Interviewer: The target is a type III secretion protein from Pseudomonas: MNEALAWAQWWFSPWSQAHEEWDELSQCIGLDDLWRAQHSRASVALNIAPCLPLPPQSAVLQLALASAEQLQQMLALLGHICHRPVDGAVSDAQHLWCLRLSKAITLEALLPGDADPLHLLQAWVEPAVWQRLRLRFPPQRVRRLEYQQLALEDTRGRLDTLWKALVWRVISPNDEDFPSS

The starting design is a 65-residue minibinder: GKEELQEALVSQLRSYLDLPGFEPADFTEEDPGDVDKVLFYLFSRYVAKGTEAELQEYYDWLMSQ

Here is the predicted structure of the unmutated complex.
């Protein structure tokens, strides 16, 4: 029940966790005294279609509600899994983990050329989820990604494996319960 | 039916947010700082627009939590 509330709160106010460079929010705030009008203008400015919250799978919910630090860690790992480390370095142990996962899911067929690994997130989640989740990333990066309009074929199973593994690796509570020996 | 699902969803959120007796028509713009009432109002509006299939899917997920 608490996760359902957190999901709904995020769904209806996704800009509460938006990357600071989304300037559209500053242009909407304070235009009207009516909360309803401000909410509607923000949705239009950010190109977010109003709809009921979609029921999320657990990994999508955990990713959407992840801290900025956790999300950045997921992006760093994703880059190393894709052999395109655009989001920073990882530890030696994390790098080995990325190599093992990369071999297991055979990512070369998923992502052409030098395409941004973030395309794999866009392809994994439903469009209504992406409309809200993209706010977590720099707007110039999102605009470039969406301009490319990559079509990834026959990828659902591998994307599920990839993202469930990333979420587990970064958000796993079990690592704290079973210290490494 | 659809109307029964709408009532069930609104009732569940009302209970979860601890808003006993609060109806969507009770929401006013004079209290925009009450995040729970804002959420309840928005949710209720989109529940009213949902198809029976959409409402059933969300209800089943909510009850599984």

Where do they meet?

Designer: Binder helix 1 rests against target Asn2 and Leu5, and the following loop reaches target Leu34, Trp35 and Arg36. Helix 2 crosses the target's Ala8, Phe12, Trp35 and His39, ending near Cys51. Helix 3 follows the target's proline-rich loop, placing binder Trp61 among target Ala4, Trp7, Pro55, Pro56 and Leu61. All structures and changes in binding here are predictions rather than measurements.

Interviewer: The first step is Y46N. Binder Tyr46, in helix 2, touches target Phe12, Pro50, Cys51 and Leu52. What is the expected affinity change?

Designer: A large increase, so this becomes the parent, the design that further edits build on. Asn46 still touches target Phe12 and Cys51 and hydrogen-bonds to the Cys51 backbone, while binder Val47 gains contact with target Leu52. A smaller side chain probably lets the helix settle closer.

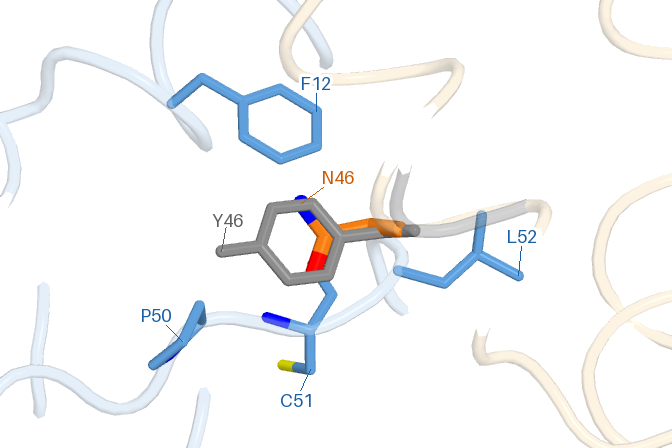
Y46N beside target Phe12, Pro50, Cys51 and Leu52, with the old side chain gray, the new one orange and target residues blue. Dashes in these pictures mark polar contacts in a single prediction; some don't hold up in repeat predictions, and the text doesn't count them.

Interviewer: Binder Glu54, in helix 3, only grazes target Leu52. Hypothetically, would E54V make binding worse or better?

Designer: Much worse, and the variant has no reliable predicted placement. So light a contact doesn't explain that, though valine's poor fit in helices might contribute.

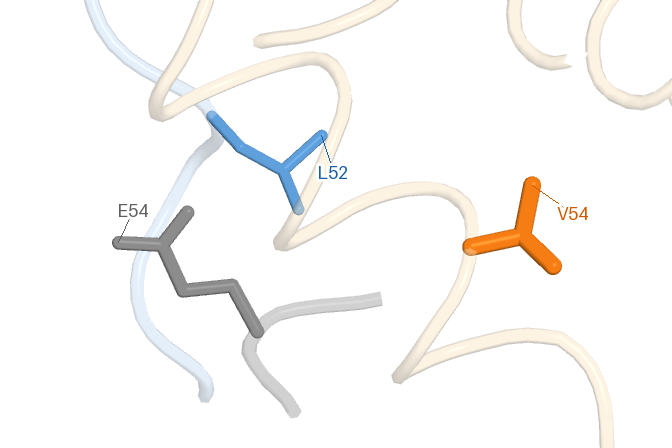
E54V laid onto the parent's pose, near target Leu52.

Interviewer: Glu29, in the binder's loop, forms a salt bridge with target Arg36. Is E29A predicted to bind more strongly?

Designer: No, it appears comparable, and the parent stays. Ala29 just brushes target Trp35, so the salt bridge seems dispensable in this parent, perhaps because water competes for both charges.

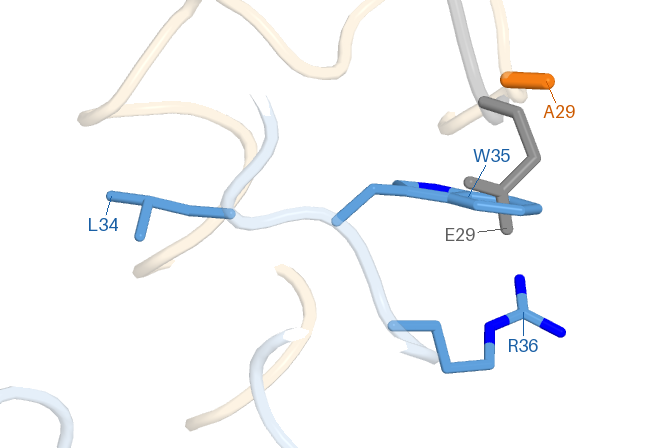
E29A with target Leu34, Trp35 and Arg36.

Interviewer: Binder Leu39, in helix 2, lies against target Ala8, Gln9 and Phe12. Does L39R strengthen the modelled binding?

Designer: No, predicted binding gets far weaker, with no dependable bound arrangement. Arginine probably brings a charge into a largely nonpolar patch that suits leucine.

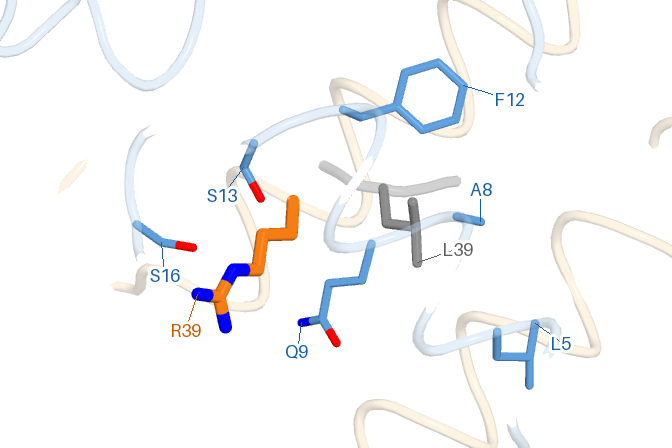
L39R with target residues including Ala8, Gln9 and Phe12.

Interviewer: E54M returns to binder Glu54, at the edge of target Leu52. What change in affinity is expected?

Designer: A large decrease, and the binder's placement becomes uncertain. Methionine suits helices, so valine's shape cannot be the whole explanation at this position. Losing the glutamate itself may be what matters.

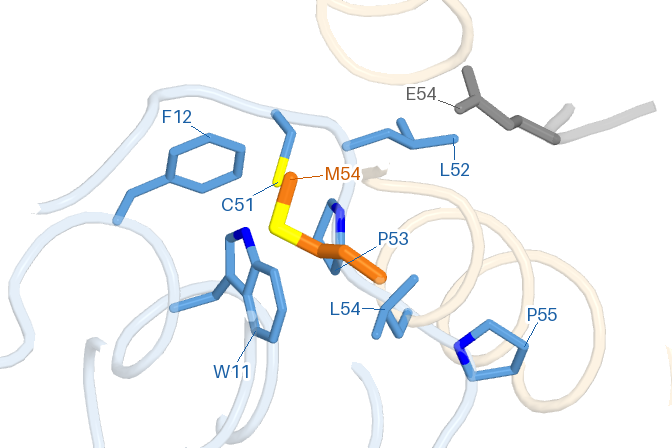
E54M overlaid on the parent's pose, with target residues including Phe12, Leu52 and Pro53.

Interviewer: Binder Leu13, in helix 1, makes glancing contact with target Leu5. Would L13V be expected to help or hurt binding?

Designer: To hurt it greatly. Val13 holds no consistent target contact, binder Val47 loses target Leu52, and binder Trp61 loses a hydrogen bond to the backbone of target Pro56. These distant effects suggest that leucine supports the arrangement of the binder's helices.

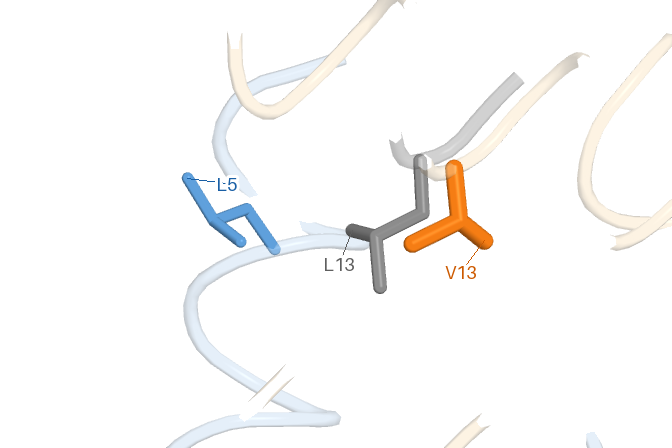
L13V near target Leu5.

Interviewer: Binder Tyr16, also in helix 1, leans on target Asn2. Is Y16E predicted to bind more strongly?

Designer: Yes, it appears to, and Y16E joins Y46N in the parent. Glu16 touches target Met1. A flexible, charged side chain may suit the target's amino-terminal end better than an aromatic ring does.

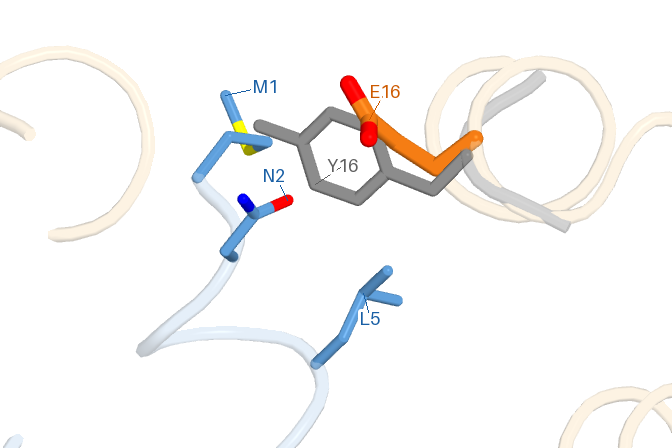
Y16E with target Met1, Asn2 and Leu5.

Interviewer: Binder Asn46 touches target Phe12 and hydrogen-bonds to the backbone of target Cys51. Does N46R strengthen predicted binding?

Designer: No, it weakens it sharply, and no convincing complex emerges. Arginine is probably too long for a place where shortening the side chain helps, and its charge may add to the cost.

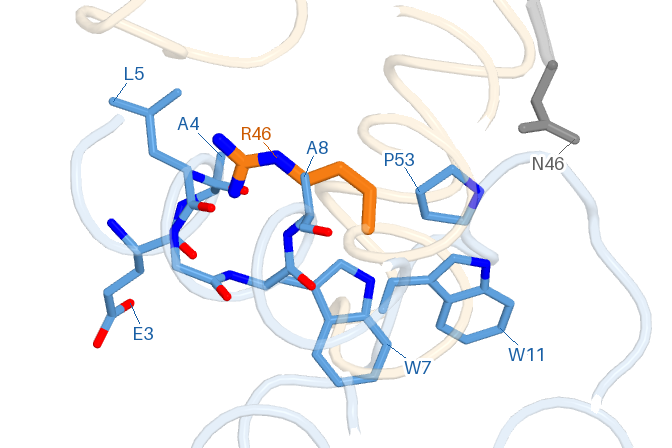
N46R laid onto the parent's pose, with target residues including Trp7, Ala8, Trp11 and Pro53.

Interviewer: Binder Leu42, in helix 2, sits against target Phe12 and His39. What is the expected affinity change for L42K?

Designer: A steep drop, without a trustworthy docked position. Leucine can cover those rings with hydrocarbon, whereas lysine would probably have to shed water from its charged tip to fit there.

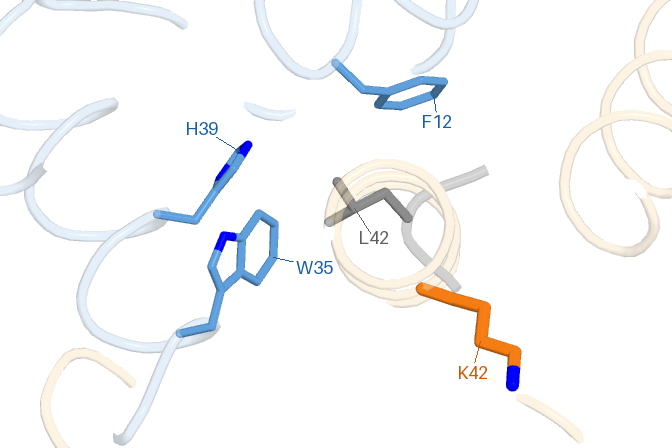
L42K with target Phe12, Trp35 and His39.

Interviewer: E54A shortens binder Glu54, with its faint contact to target Leu52. Hypothetically, is binding worse or better?

Designer: Far worse, again with no settled pose in the prediction. Branched, long and small nonpolar replacements all fare badly, which points to the carboxylate. It might stabilize the binder itself, but the interface contacts give no answer.

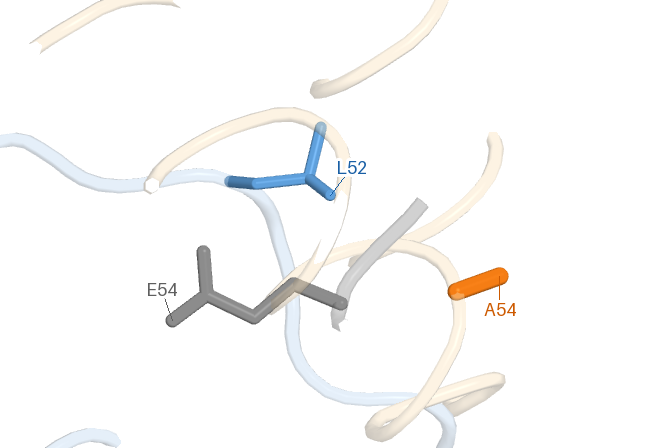
E54A superimposed on the parent's pose, beside target Leu52.

Interviewer: N46D puts a charge on binder position 46, where asparagine meets target Phe12 and bonds to the Cys51 backbone. Is it predicted to bind more strongly?

Designer: No, about equally, so Asn46 stays. Asp46 touches target Cys51 and Leu52 without that hydrogen bond, and binder Glu29 loses its salt bridge to target Arg36. Compact size therefore seems more important at 46 than the bond.

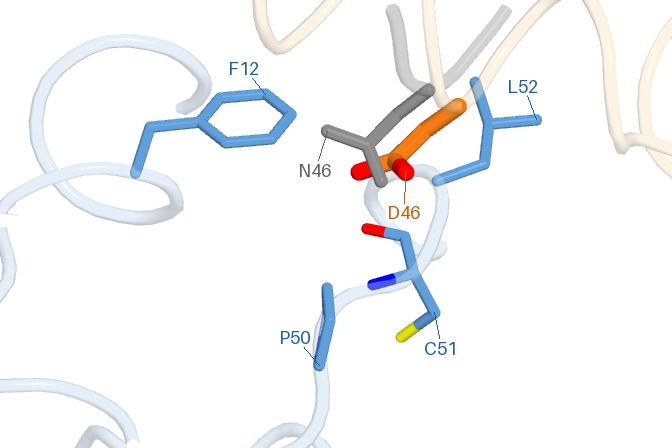
N46D with target Phe12, Pro50, Cys51 and Leu52.

Interviewer: Binder Tyr58, in helix 3, rests on target Pro53 and Pro55. Does Y58R strengthen the computed binding?

Designer: No, it comes out weaker. Arg58 reaches along target Leu52 through Pro55 and hydrogen-bonds to the Pro53 backbone, while binder Asn46 trades target Phe12 for Leu52. The added contacts apparently don't make up for that shift or for losing a ring against the prolines.

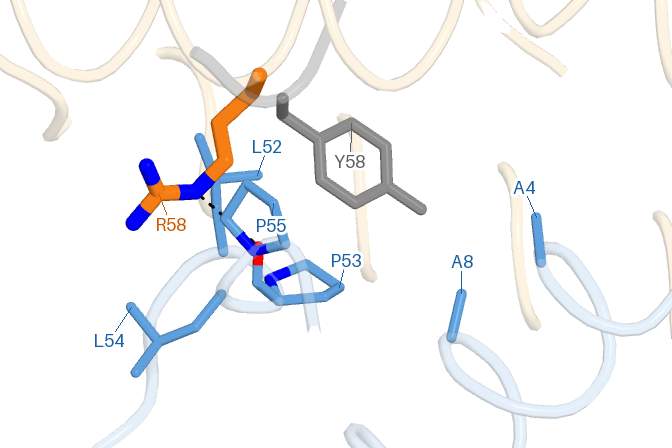
Y58R with target residues including Leu52, Pro53, Leu54 and Pro55.

Interviewer: Binder Leu62, late in helix 3, touches target Met1. How is L62G expected to change affinity?

Designer: It lowers it greatly, leaving the bound position unresolved. Glycine removes the nonpolar side chain and tends to loosen helices, which could unsettle the binder's neighboring Trp61.

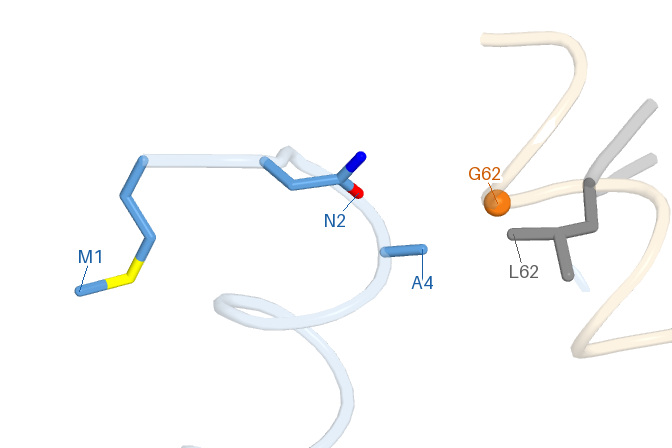
L62G with target Met1, Asn2 and Ala4.

Interviewer: Y58F removes just the hydroxyl from binder Tyr58, which lies on target Pro53 and Pro55. Would predicted binding be worse or better?

Designer: Worse. Phe58 keeps target Pro53 but exchanges Pro55 for Leu52. A ring alone seems insufficient, and the hydroxyl may help orient it, although no hydrogen bond from it to the target is evident.

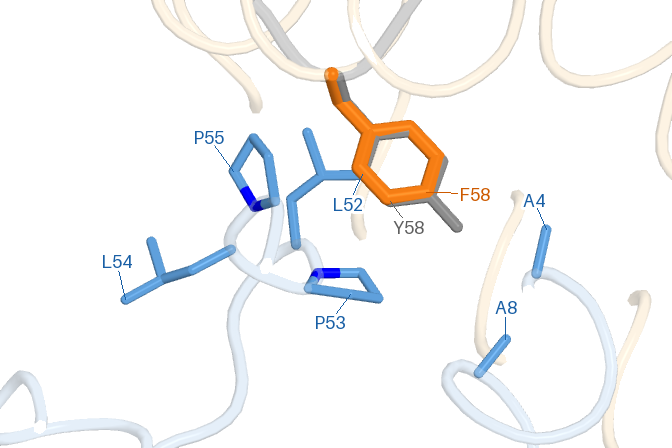
Y58F with target residues including Leu52, Pro53 and Pro55.

Interviewer: Pro32, in the binder's loop, touches target Trp35. Is P32W predicted to bind more strongly?

Designer: No, it looks similar, and the parent is unchanged. Trp32 spreads over target Trp35, Arg36 and His39, but binder Phe27 loses target Trp35 and Arg36, and binder Glu29 loses target Leu34. The gains and losses plausibly cancel.

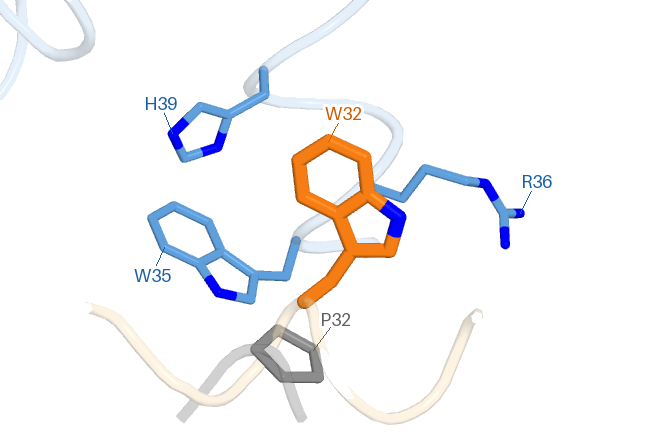
P32W with target Trp35, Arg36 and His39.

Interviewer: P32A replaces that same proline against target Trp35. Does it strengthen the modelled binding?

Designer: Yes, predicted binding improves, and the parent takes on P32A. Ala32 still touches target Trp35, while binder Glu29 stops packing against target Arg36 but keeps the salt bridge. The contacts don't explain the gain, though removing proline's backbone constraint may relax the loop.

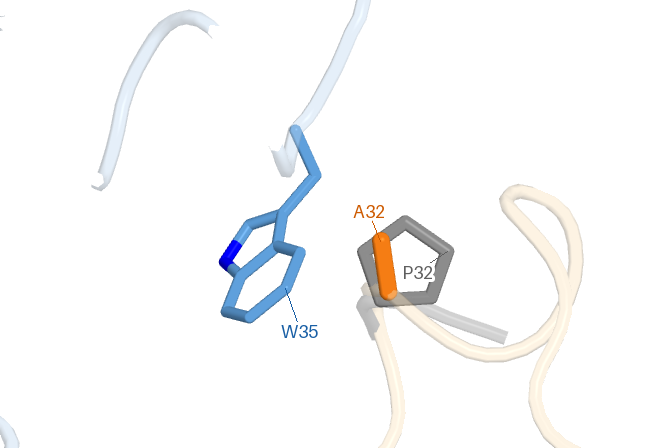
P32A beside target Trp35.

Interviewer: Binder Glu29 now touches target Leu34 and Trp35, hydrogen-bonds to the Trp35 backbone and pairs with Arg36. What is the expected affinity change for E29V?

Designer: A large decrease, with no credible bound pose. Valine can make neither polar interaction, yet alanine is tolerated in the earlier parent. Either Glu29 matters more in the present loop, or valine's branching distorts it; these steps can't separate the two.

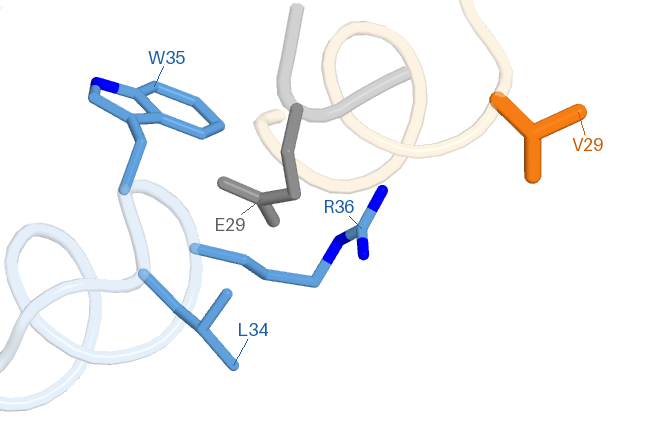
E29V laid onto the parent's pose, with target Leu34, Trp35 and Arg36.

Interviewer: Which design comes out best overall?

Designer: Y16E/P32A/Y46N, which has a confidently modelled interface and is predicted to bind far better than the start: GKEELQEALVSQLRSELDLPGFEPADFTEEDAGDVDKVLFYLFSRNVAKGTEAELQEYYDWLMSQ

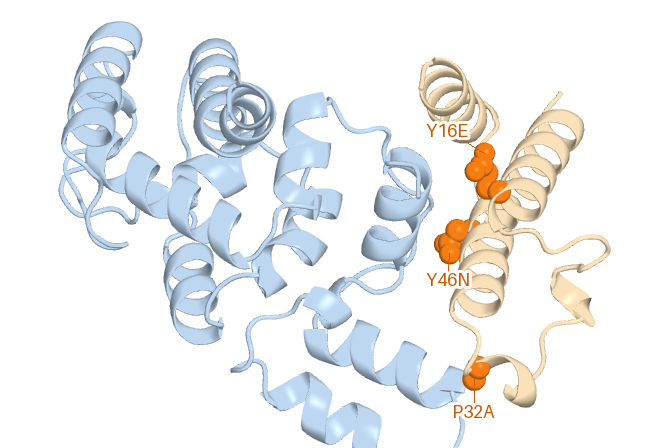
The final complex, with the target pale blue, the binder pale orange and the side chains changed by Y16E/P32A/Y46N as orange spheres.

Interviewer: What does this target want from a binder?

Designer: The predictions favor a nonpolar face on helix 2, with binder Leu39 against target Ala8 and Gln9, and binder Leu42 and Phe43 around target Phe12. Binder position 46 does best with a compact polar residue, asparagine or aspartate, beside target Cys51. On helix 3, binder Tyr58 and Trp61 lay their rings against the target's prolines. Tyrosine is preferred to phenylalanine or arginine at 58, while the case for Phe43 and Trp61 rests on contacts alone.

At the edges, the predictions favor binder Glu16, which hydrogen-bonds to target Asn2 in the final design, and binder Ala32 against target Trp35, with binder Glu29 reaching target Arg36. They argue against positive charge at binder positions 39 and 42, bulk at 46, valine at 29 and glycine at 62. They also favor keeping binder Leu13 and Glu54, which hardly meet the target but are costly to replace in every variant tried.